A valine near the end of a strand, just before the chain turns into a short loop, is the landmark of this site on cystatin-B from Sphaeramia orbicularis. Beside that loop lie a second loop and one face of a helix. The binder was an 87-residue minibinder that met this surface with its first and third helices. All structures and binding outcomes described here were computed, not measured.

Target sequence: MVGAPEASKEANETIQCICDEVKSQAEERTNQTYDVFKAVTFTQQVVAGTLYKIKVSVGANKHITITVLCRLPCHPGRRYEVTESSFTKNSL

Starting binder sequence: SKEEEEFVRVANKVLSEMQKKGEKLVRKMVKKGKSEEEARRKLYEKFKRIVEENVKDSEKIRQRLYEYIPFEIDMLIMVFRKKKRQQ

This is the structural model for those sequences.
């Protein structure tokens, strides 16, 4: 069982900037090009860094969920890495 | 562990406050025409105070939270840069 997640929060400008930073990674994983890529809600989990699970609107009442690992500055590798993506059903 | 669960609870609260207040401070600094270097210093001062105001009884928890300050600042500088481009 994955540890209990924090309650979902409304996205803010910081979360949107993270989404913009990792948009190409999300497009690659889903084999889609998105004209609309707007963060709607997210949860965060404190790790060695922060793990964000972000519900992203891609237009036309369609959503994807991406998991972004944000690494602490001392860690080698990408600062923001999409580690998982999935499509969300259209009806909410 | 119980100790780690307490850290996670405190960290979630403190980081959320940093994010909320940091975004407000970023908007103010962009309007005032601050340089990126000055913005980083102001955010650091603000975030250090937030940690210290929220965590008074555990140097161990404070020291761990300080490690997140540069990370939180880097995210807010992305917002700062975006807003400066939009001016």
């Amino acid at each position: 069982m994955v540890g209990a997640p924090e309650a979902s929060k409304e996205a803010n400008e910081t979360i949107q900037c993270i989404c913009d930073e990792v948009k190409s990674q999300a497009e690659e994983r889903t084999n889609q090009t998105y004209d609309v890529f707007k963060a709607v809600t997210f949860t965060q989990q404190v790790v060695a860094g922060t793990l964000y699970k972000i519900k992203v609107s891609v237009g036309a009442n369609k959503h994807i969920t991406i998991t972004v690992l944000c690494r602490l500055p001392c860690h080698p590798g990408r600062r923001y890495e999409v580690t998982e993506s999935s499509f969300t059903k259209n009806s909410l | 562990s119980k100790e780690e669960e307490e850290f996670v609870r405190v960290a979630n609260k403190v980081l959320s406050e940093m994010q909320k207040k940091g975004e407000k401070l970023v908007r103010k600094m962009v309007k005032k025409g601050k340089s990126e270097e000055e913005a980083r210093r102001k955010l650091y001062e603000k975030f250090k105070r937030i940690v210290e105001e929220n965590v008074k009884d555990s140097e161990k928890i404070r020291q761990r939270l300080y490690e997140y300050i540069p990370f939180e600042i880097d995210m807010l500088i992305m917002v700062f840069r975006k807003k400066k481009r939009q001016q």

The first step was S16N, in the binder's first helix, where Ser16 hydrogen-bonded to target Lys9. The edit was predicted to boost binding and was kept. Asn16 retained that bond and added one to target Glu6, probably because an amide reaches farther than a hydroxyl and offers separate donor and acceptor groups.

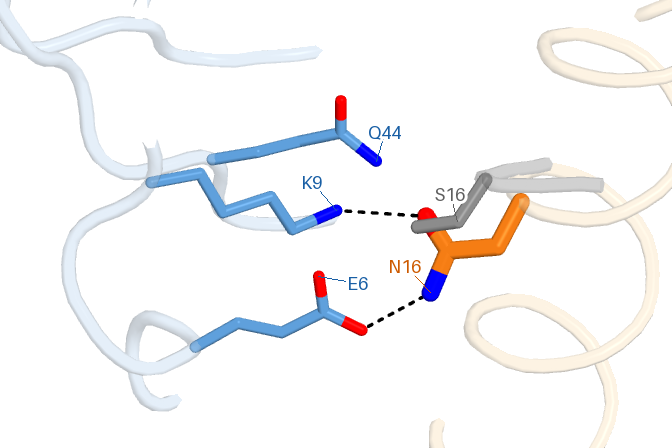
S16N is shown with target Glu6, Lys9 and Gln44, with the old side chain gray, the new one orange and target residues blue. Each close-up shows one of several predicted models, with close polar atoms joined by dashes; the text goes by what most predictions agree on, which may be fewer bonds.

Next came F7I, at a first-helix phenylalanine that only grazed the landmark, target Val46. Predicted affinity fell sharply, and the edit was dropped. No reliable complex emerged, and so light a contact does not explain the loss. The ring may have supported the binder's own fold.

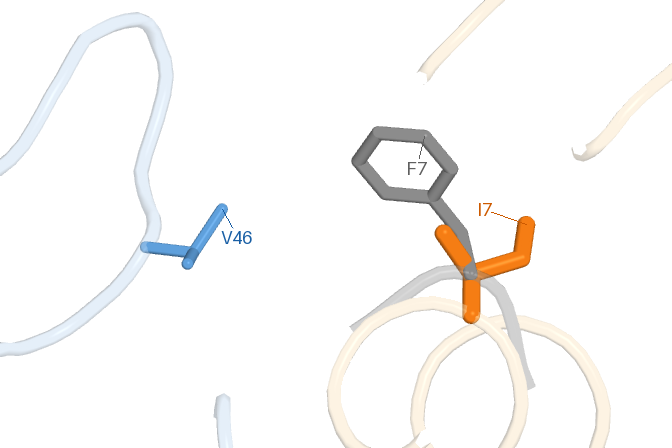
F7I is shown beside target Val46.

One turn along, A11Q replaced an alanine that rested against target Val46. This variant was predicted to bind far more weakly than the current lead and was set aside. It had no dependable bound structure, but a long polar side chain plausibly could not fit where a methyl group had met the valine.

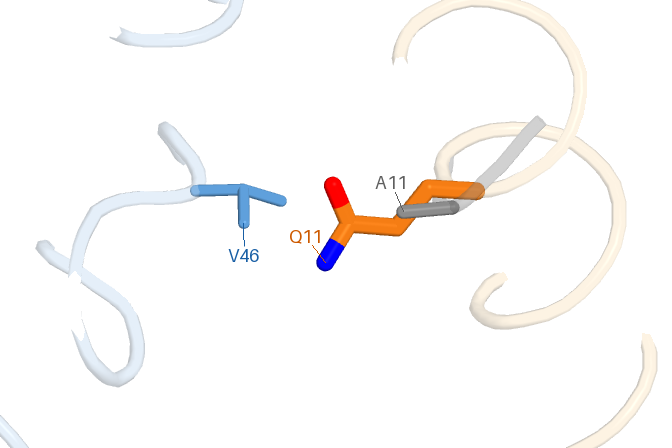
A11Q is shown with target Val46.

Q19V exchanged a first-helix glutamine that hydrogen-bonded to target Gln44. Predicted affinity rose, and this design became the current lead. Val19 merely brushed target Asn12 and Thr14, but binder Asn12 and Asn16 now both bonded to Gln44, and binder Glu23 gained a bond to the backbone of target Glu13. The shorter side chain may have made room for its neighbours to pair better.

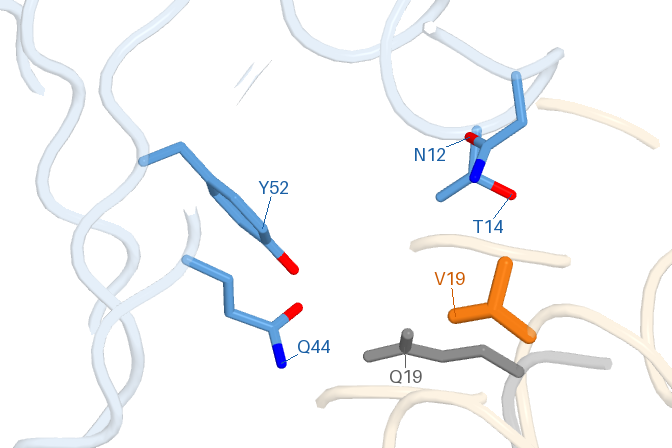
Q19V is shown among target Asn12, Thr14, Gln44 and Tyr52.

The following step combined A11G/L76F/K83I. Binder Ala11 lay against target Val46, while in the third helix Leu76 lightly touched target Thr14 and Lys83 formed a salt bridge with target Glu13. The set was expected to hurt badly and was discarded. No trustworthy complex was obtained. A more flexible helix, a bulky ring or the missing charge could each have been responsible.

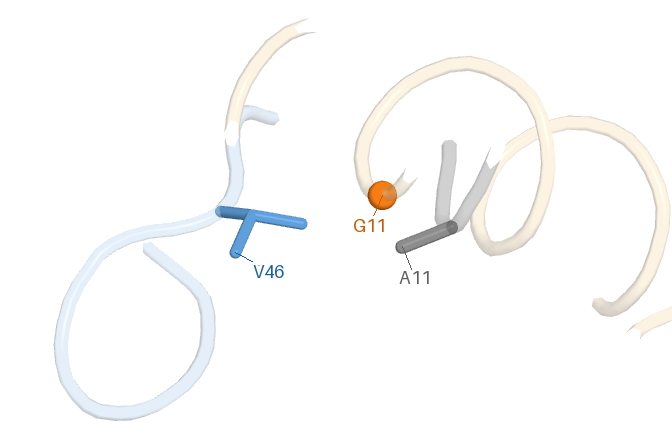
A11G, one of the three edits, is shown with target Val46.

E23Q removed the charge from a first-helix glutamate that lay against target Asn12 and Glu13, bonding to the backbone of Glu13 and Thr14 and to the Thr14 side chain. The edit was predicted to diminish binding greatly, so Glu23 stayed. The variant found no convincing placement. Backbone NH groups at the start of a helix, as here on the target, favor a negative partner, which may have outweighed repulsion from Glu13.

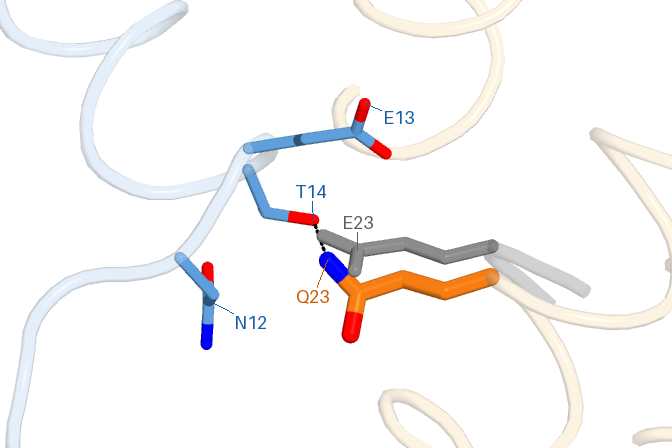
E23Q is shown with target Asn12, Glu13 and Thr14.

N16Y revisited binder Asn16, by then hydrogen-bonded to target Lys9 and Gln44. The tyrosine was expected to hurt and was not adopted. Its ring leaned on target Lys9 and Phe42 without making either bond, and binder Asn12 traded its bond to Gln44 for one to the backbone of target Val46. Extra packing apparently did not pay for the disrupted polar network.

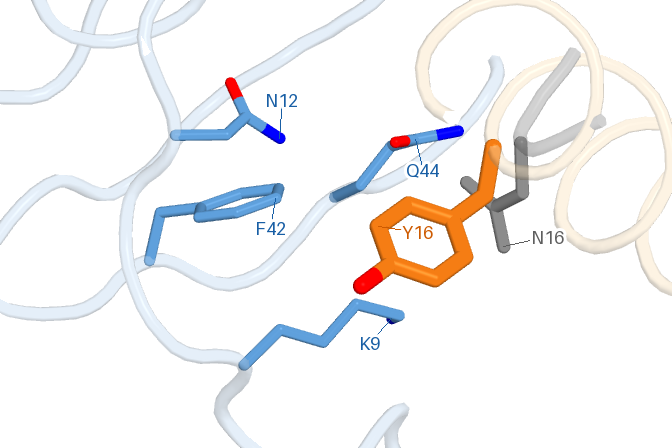
N16Y is shown with target Lys9, Asn12, Phe42 and Gln44.

In the third helix, M75I changed a methionine nestled against target Thr14, Ile18 and Tyr80. The design was predicted to bind much more tightly and took over as the current lead. Ile75 touched the same three residues, while binder Met78 newly reached target Glu21 and binder Tyr68 left target Val46. The contacts say little about so large a gain; a stiffer, branched side chain may have seated the helix better.

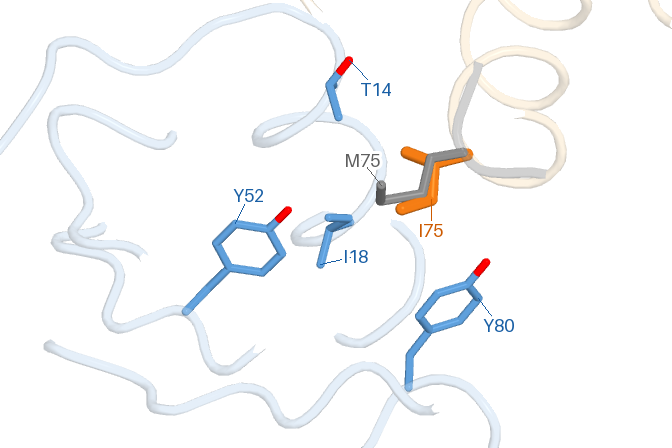
M75I is shown with target Thr14, Ile18, Tyr52 and Tyr80.

Y68F took the hydroxyl from a third-helix tyrosine that bonded to the backbone of target Val47 and Gly49 and lay against Gly49 and Leu72. Predicted affinity dropped steeply, and the tyrosine was retained. Phe68 still covered those last two residues and also met target Val46, but both backbone bonds were gone, as was the bond from binder Asn12 to target Gln44. The hydroxyl probably fastened the ring to the loop in a way packing could not.

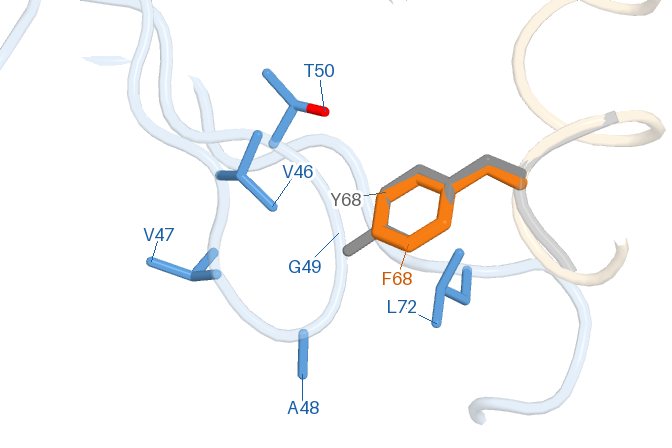
Y68F is shown with the target stretch from Val46 to Thr50 and with Leu72.

N12Y altered a first-helix asparagine that touched target Glu6 and bonded to Gln44. Predicted binding was essentially unchanged, and the current lead stood. Tyr12 lay along target Gln44, Gln45 and Val46 and bonded to the backbone of Gln44 and Val46, while binder Asn16 lost its bond to Gln44. Gains and losses seem to have cancelled.

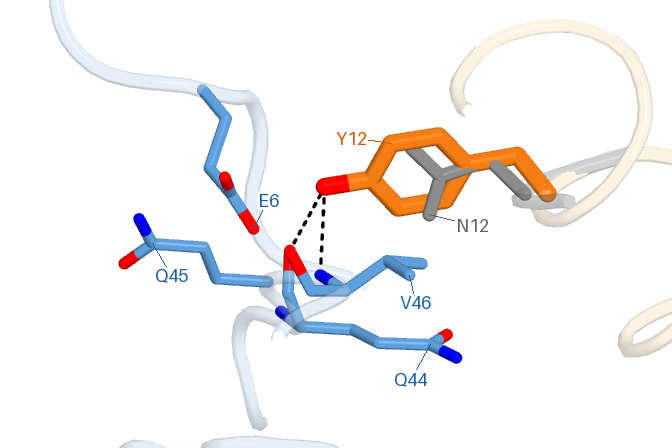
N12Y is shown with target Glu6, Gln44, Gln45 and Val46.

Then came E5V/I75L/K83R. Binder Glu5, in the first helix, had no steady partner; Ile75 sat against target Thr14, Ile18 and Tyr80; and Lys83 paired with target Glu13. Together the edits were predicted to diminish binding, and none was kept. Val5 reached target Val2, and Leu75 and Arg83 preserved their predecessors' contacts. Leucine's different branching may have fitted less well, but this step could not isolate the cause.

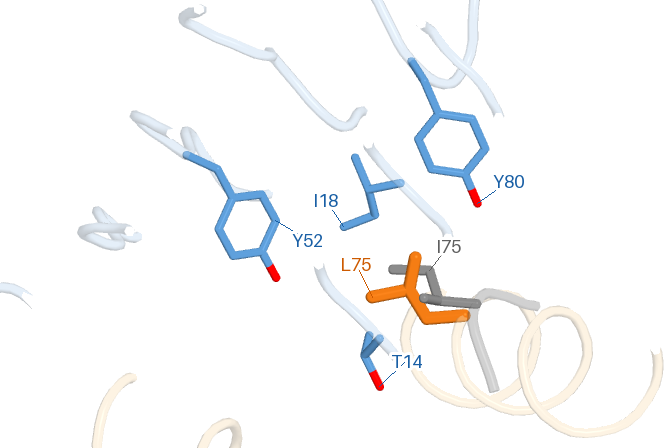
I75L is shown with target Thr14, Ile18, Tyr52 and Tyr80.

M78Y put a ring in place of a third-helix methionine that touched target Cys17, Glu21 and Tyr80. It was expected to hurt severely and went no further. No credible complex was modelled. A flexible methionine can bend to follow a surface, whereas the broad, rigid tyrosine perhaps had no room.

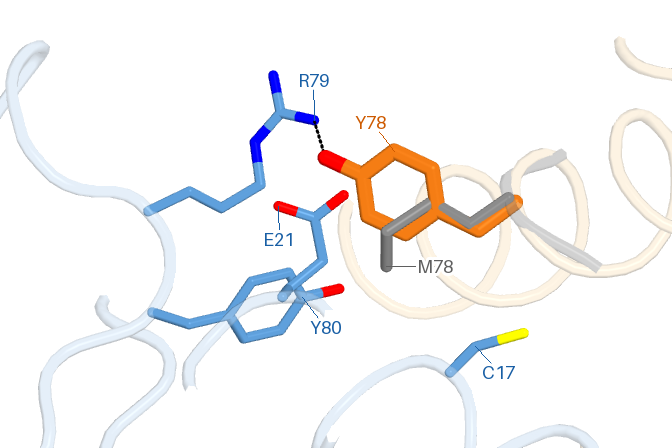
M78Y is shown with target Cys17, Glu21, Arg79 and Tyr80.

E23G removed the binder side chain that lay against target Asn12, Glu13 and Thr14 and bonded to the backbone of the latter two. The variant was predicted to bind much more weakly and was rejected. Gly23 made no lasting contact, and binder Asn16 lost its bond to target Gln44. Glycine can also loosen a helix, but taken with E23Q, the result pointed to the carboxylate itself.

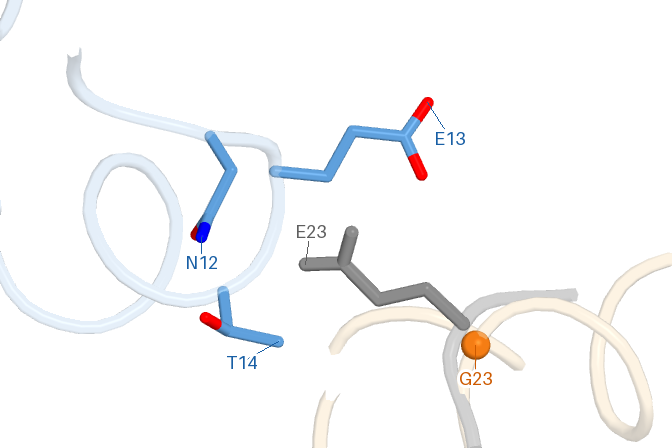
E23G is shown with target Asn12, Glu13 and Thr14.

F71Y/D74A/K83N changed three residues of the third helix. Phe71 spread across target Thr50 and the stretch from Cys70 to Pro73, while Asp74 and Lys83 formed salt bridges with target Arg79 and Glu13, respectively. Predicted affinity fell a long way, leaving the current lead in place. With no reliable bound structure, the cost of burying a hydroxyl could not be separated from that of removing two ion pairs.

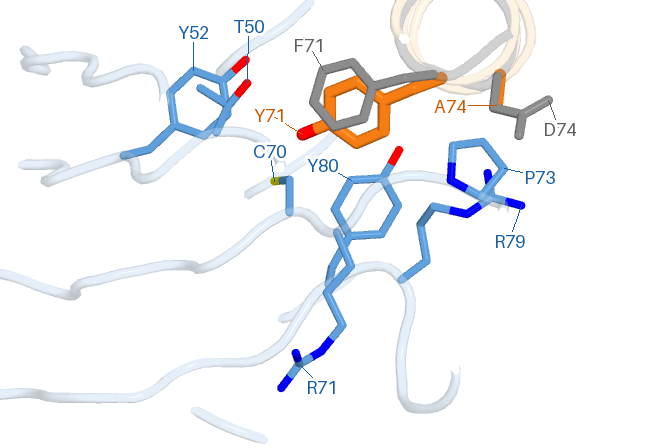
F71Y and D74A are shown with target residues including Thr50, Cys70, Pro73 and Arg79.

K83Q changed only the binder lysine that paired with target Glu13. It made no real difference to predicted binding and was not carried forward. Gln83 hardly reached Glu13, and binder Arg27 lost its salt bridge to that residue too. These ion pairs thus seemed to contribute little, so the lost charge at position 83 was an unlikely explanation for the earlier combinations containing K83I or K83N.

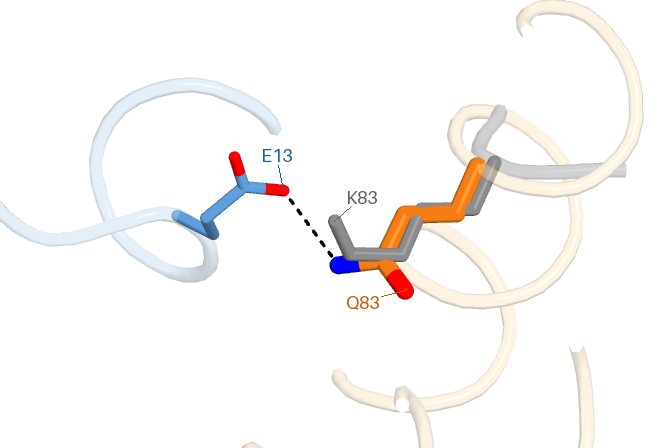
K83Q is shown with target Glu13.

In V8K/K20A/D57V, binder Val8 of the first helix had only skimmed target Gly3 and Val46, while Lys20 in that helix and Asp57 in a loop had no steady contact. The combination was expected to help and became the current lead. Lys8 settled against Val46, presumably through its hydrocarbon stem; binder Asn12 also met Val46, and binder Glu67 met target Leu72. Ala20 and Val57 stayed clear of the target. Better enclosure of Val46 was a plausible reason, though no single edit could be credited.

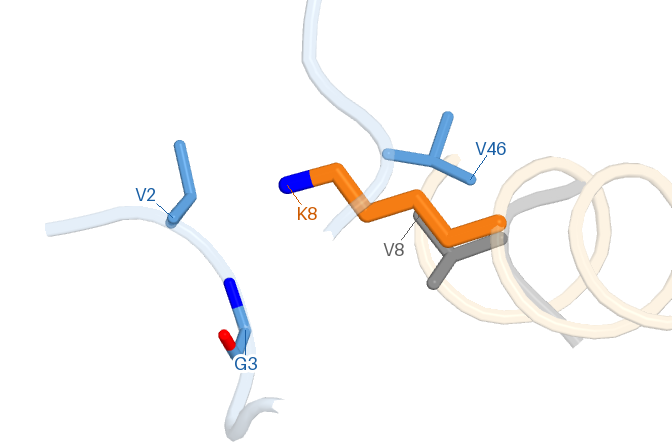
V8K is shown with target Val2, Gly3 and Val46.

E67S/F71Q/K82E returned to the third helix. Glu67 rested on target Leu72, Phe71 covered target Gly49, Thr50 and Cys70 through Pro73, and Lys82 formed a salt bridge with target Asp20. The design was predicted to bind more weakly and was passed over. Gln71 bonded to Thr50 but packed only against Cys70 and Leu72, Ser67 scarcely reached Leu72, and Glu82 lost the ion pair. Reduced nonpolar coverage and the reversed charge could both have contributed.

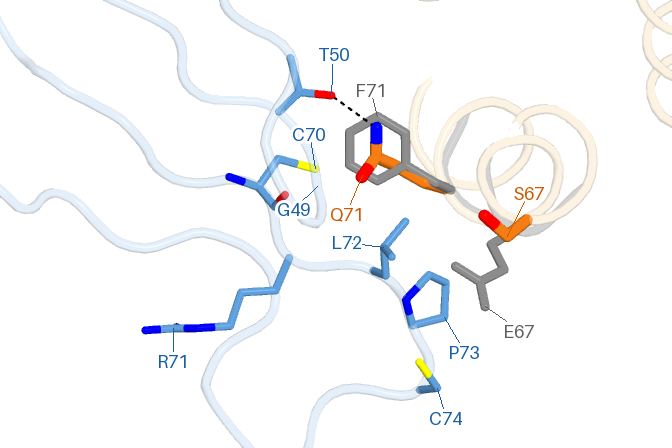
F71Q and E67S are shown with target Gly49, Thr50 and Cys70 through Cys74.

S58D/F71M/E72M changed binder Ser58, a loop residue with no steady target contact; Phe71, with the same six partners; and its neighbour Glu72, which just grazed target Thr14. Predicted affinity held about level, so the current lead remained. Met71 reproduced all six contacts, while Asp58 and Met72 made no lasting ones. Although three edits came together, this suggested that position 71 needed nonpolar bulk more than an aromatic ring.

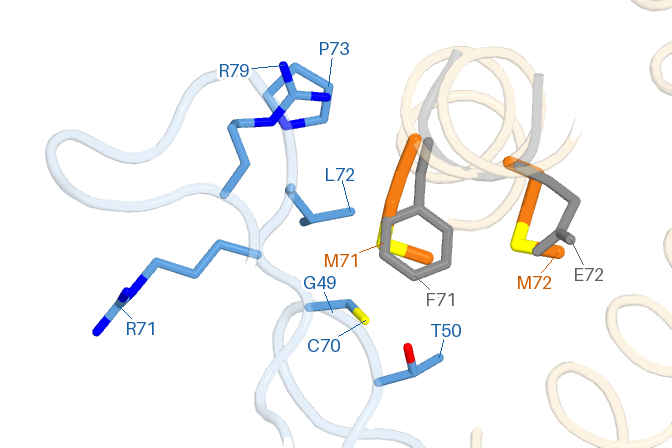
F71M and E72M are shown with target Gly49, Thr50, Cys70 through Pro73, and Arg79.

The best design overall carried V8K/S16N/Q19V/K20A/D57V/M75I. It was predicted to bind far more tightly than the starting design, and its interface was modelled with confidence.

Final binder sequence: SKEEEEFKRVANKVLNEMVAKGEKLVRKMVKKGKSEEEARRKLYEKFKRIVEENVKVSEKIRQRLYEYIPFEIDILIMVFRKKKRQQ

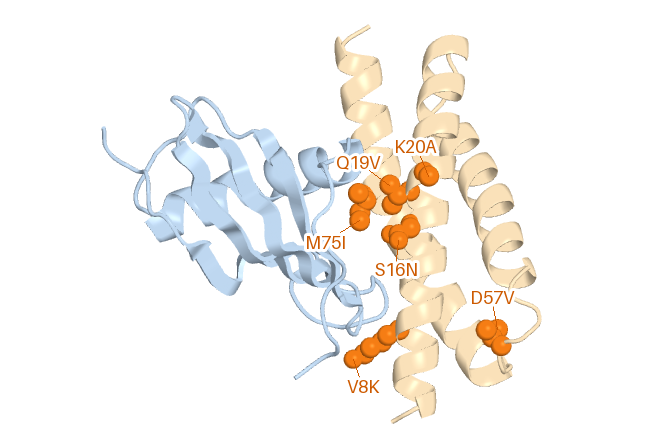
The final complex is shown with the target pale blue, the binder pale orange and the side chains that differ from the start as orange spheres.

For this target, the predictions favor a third helix with closely fitted nonpolar side chains: isoleucine at binder position 75 against target Thr14, Ile18 and Tyr80, methionine at 78 against target Cys17, Glu21 and Tyr80, and phenylalanine or possibly methionine at 71 across the two loops. Around target Val46 they favor binder Phe7 and a small Ala11, perhaps helped by Lys8.

The favored polar anchors are those that grip target backbone: the hydroxyl of binder Tyr68 at Val47 and Gly49, and the carboxylate of binder Glu23 at Glu13 and Thr14. Asparagine at binder position 16 suits target Glu6, Lys9 and Gln44, with valine preferred to glutamine at 19. Positions 12 and 83 appear more tolerant, while the salt bridges from binder Asp74 and Lys82 were never tested alone. The predictions argue against isoleucine at 7, glutamine at 11, tyrosine at 16 or 78, and stripping either backbone anchor of its polar group.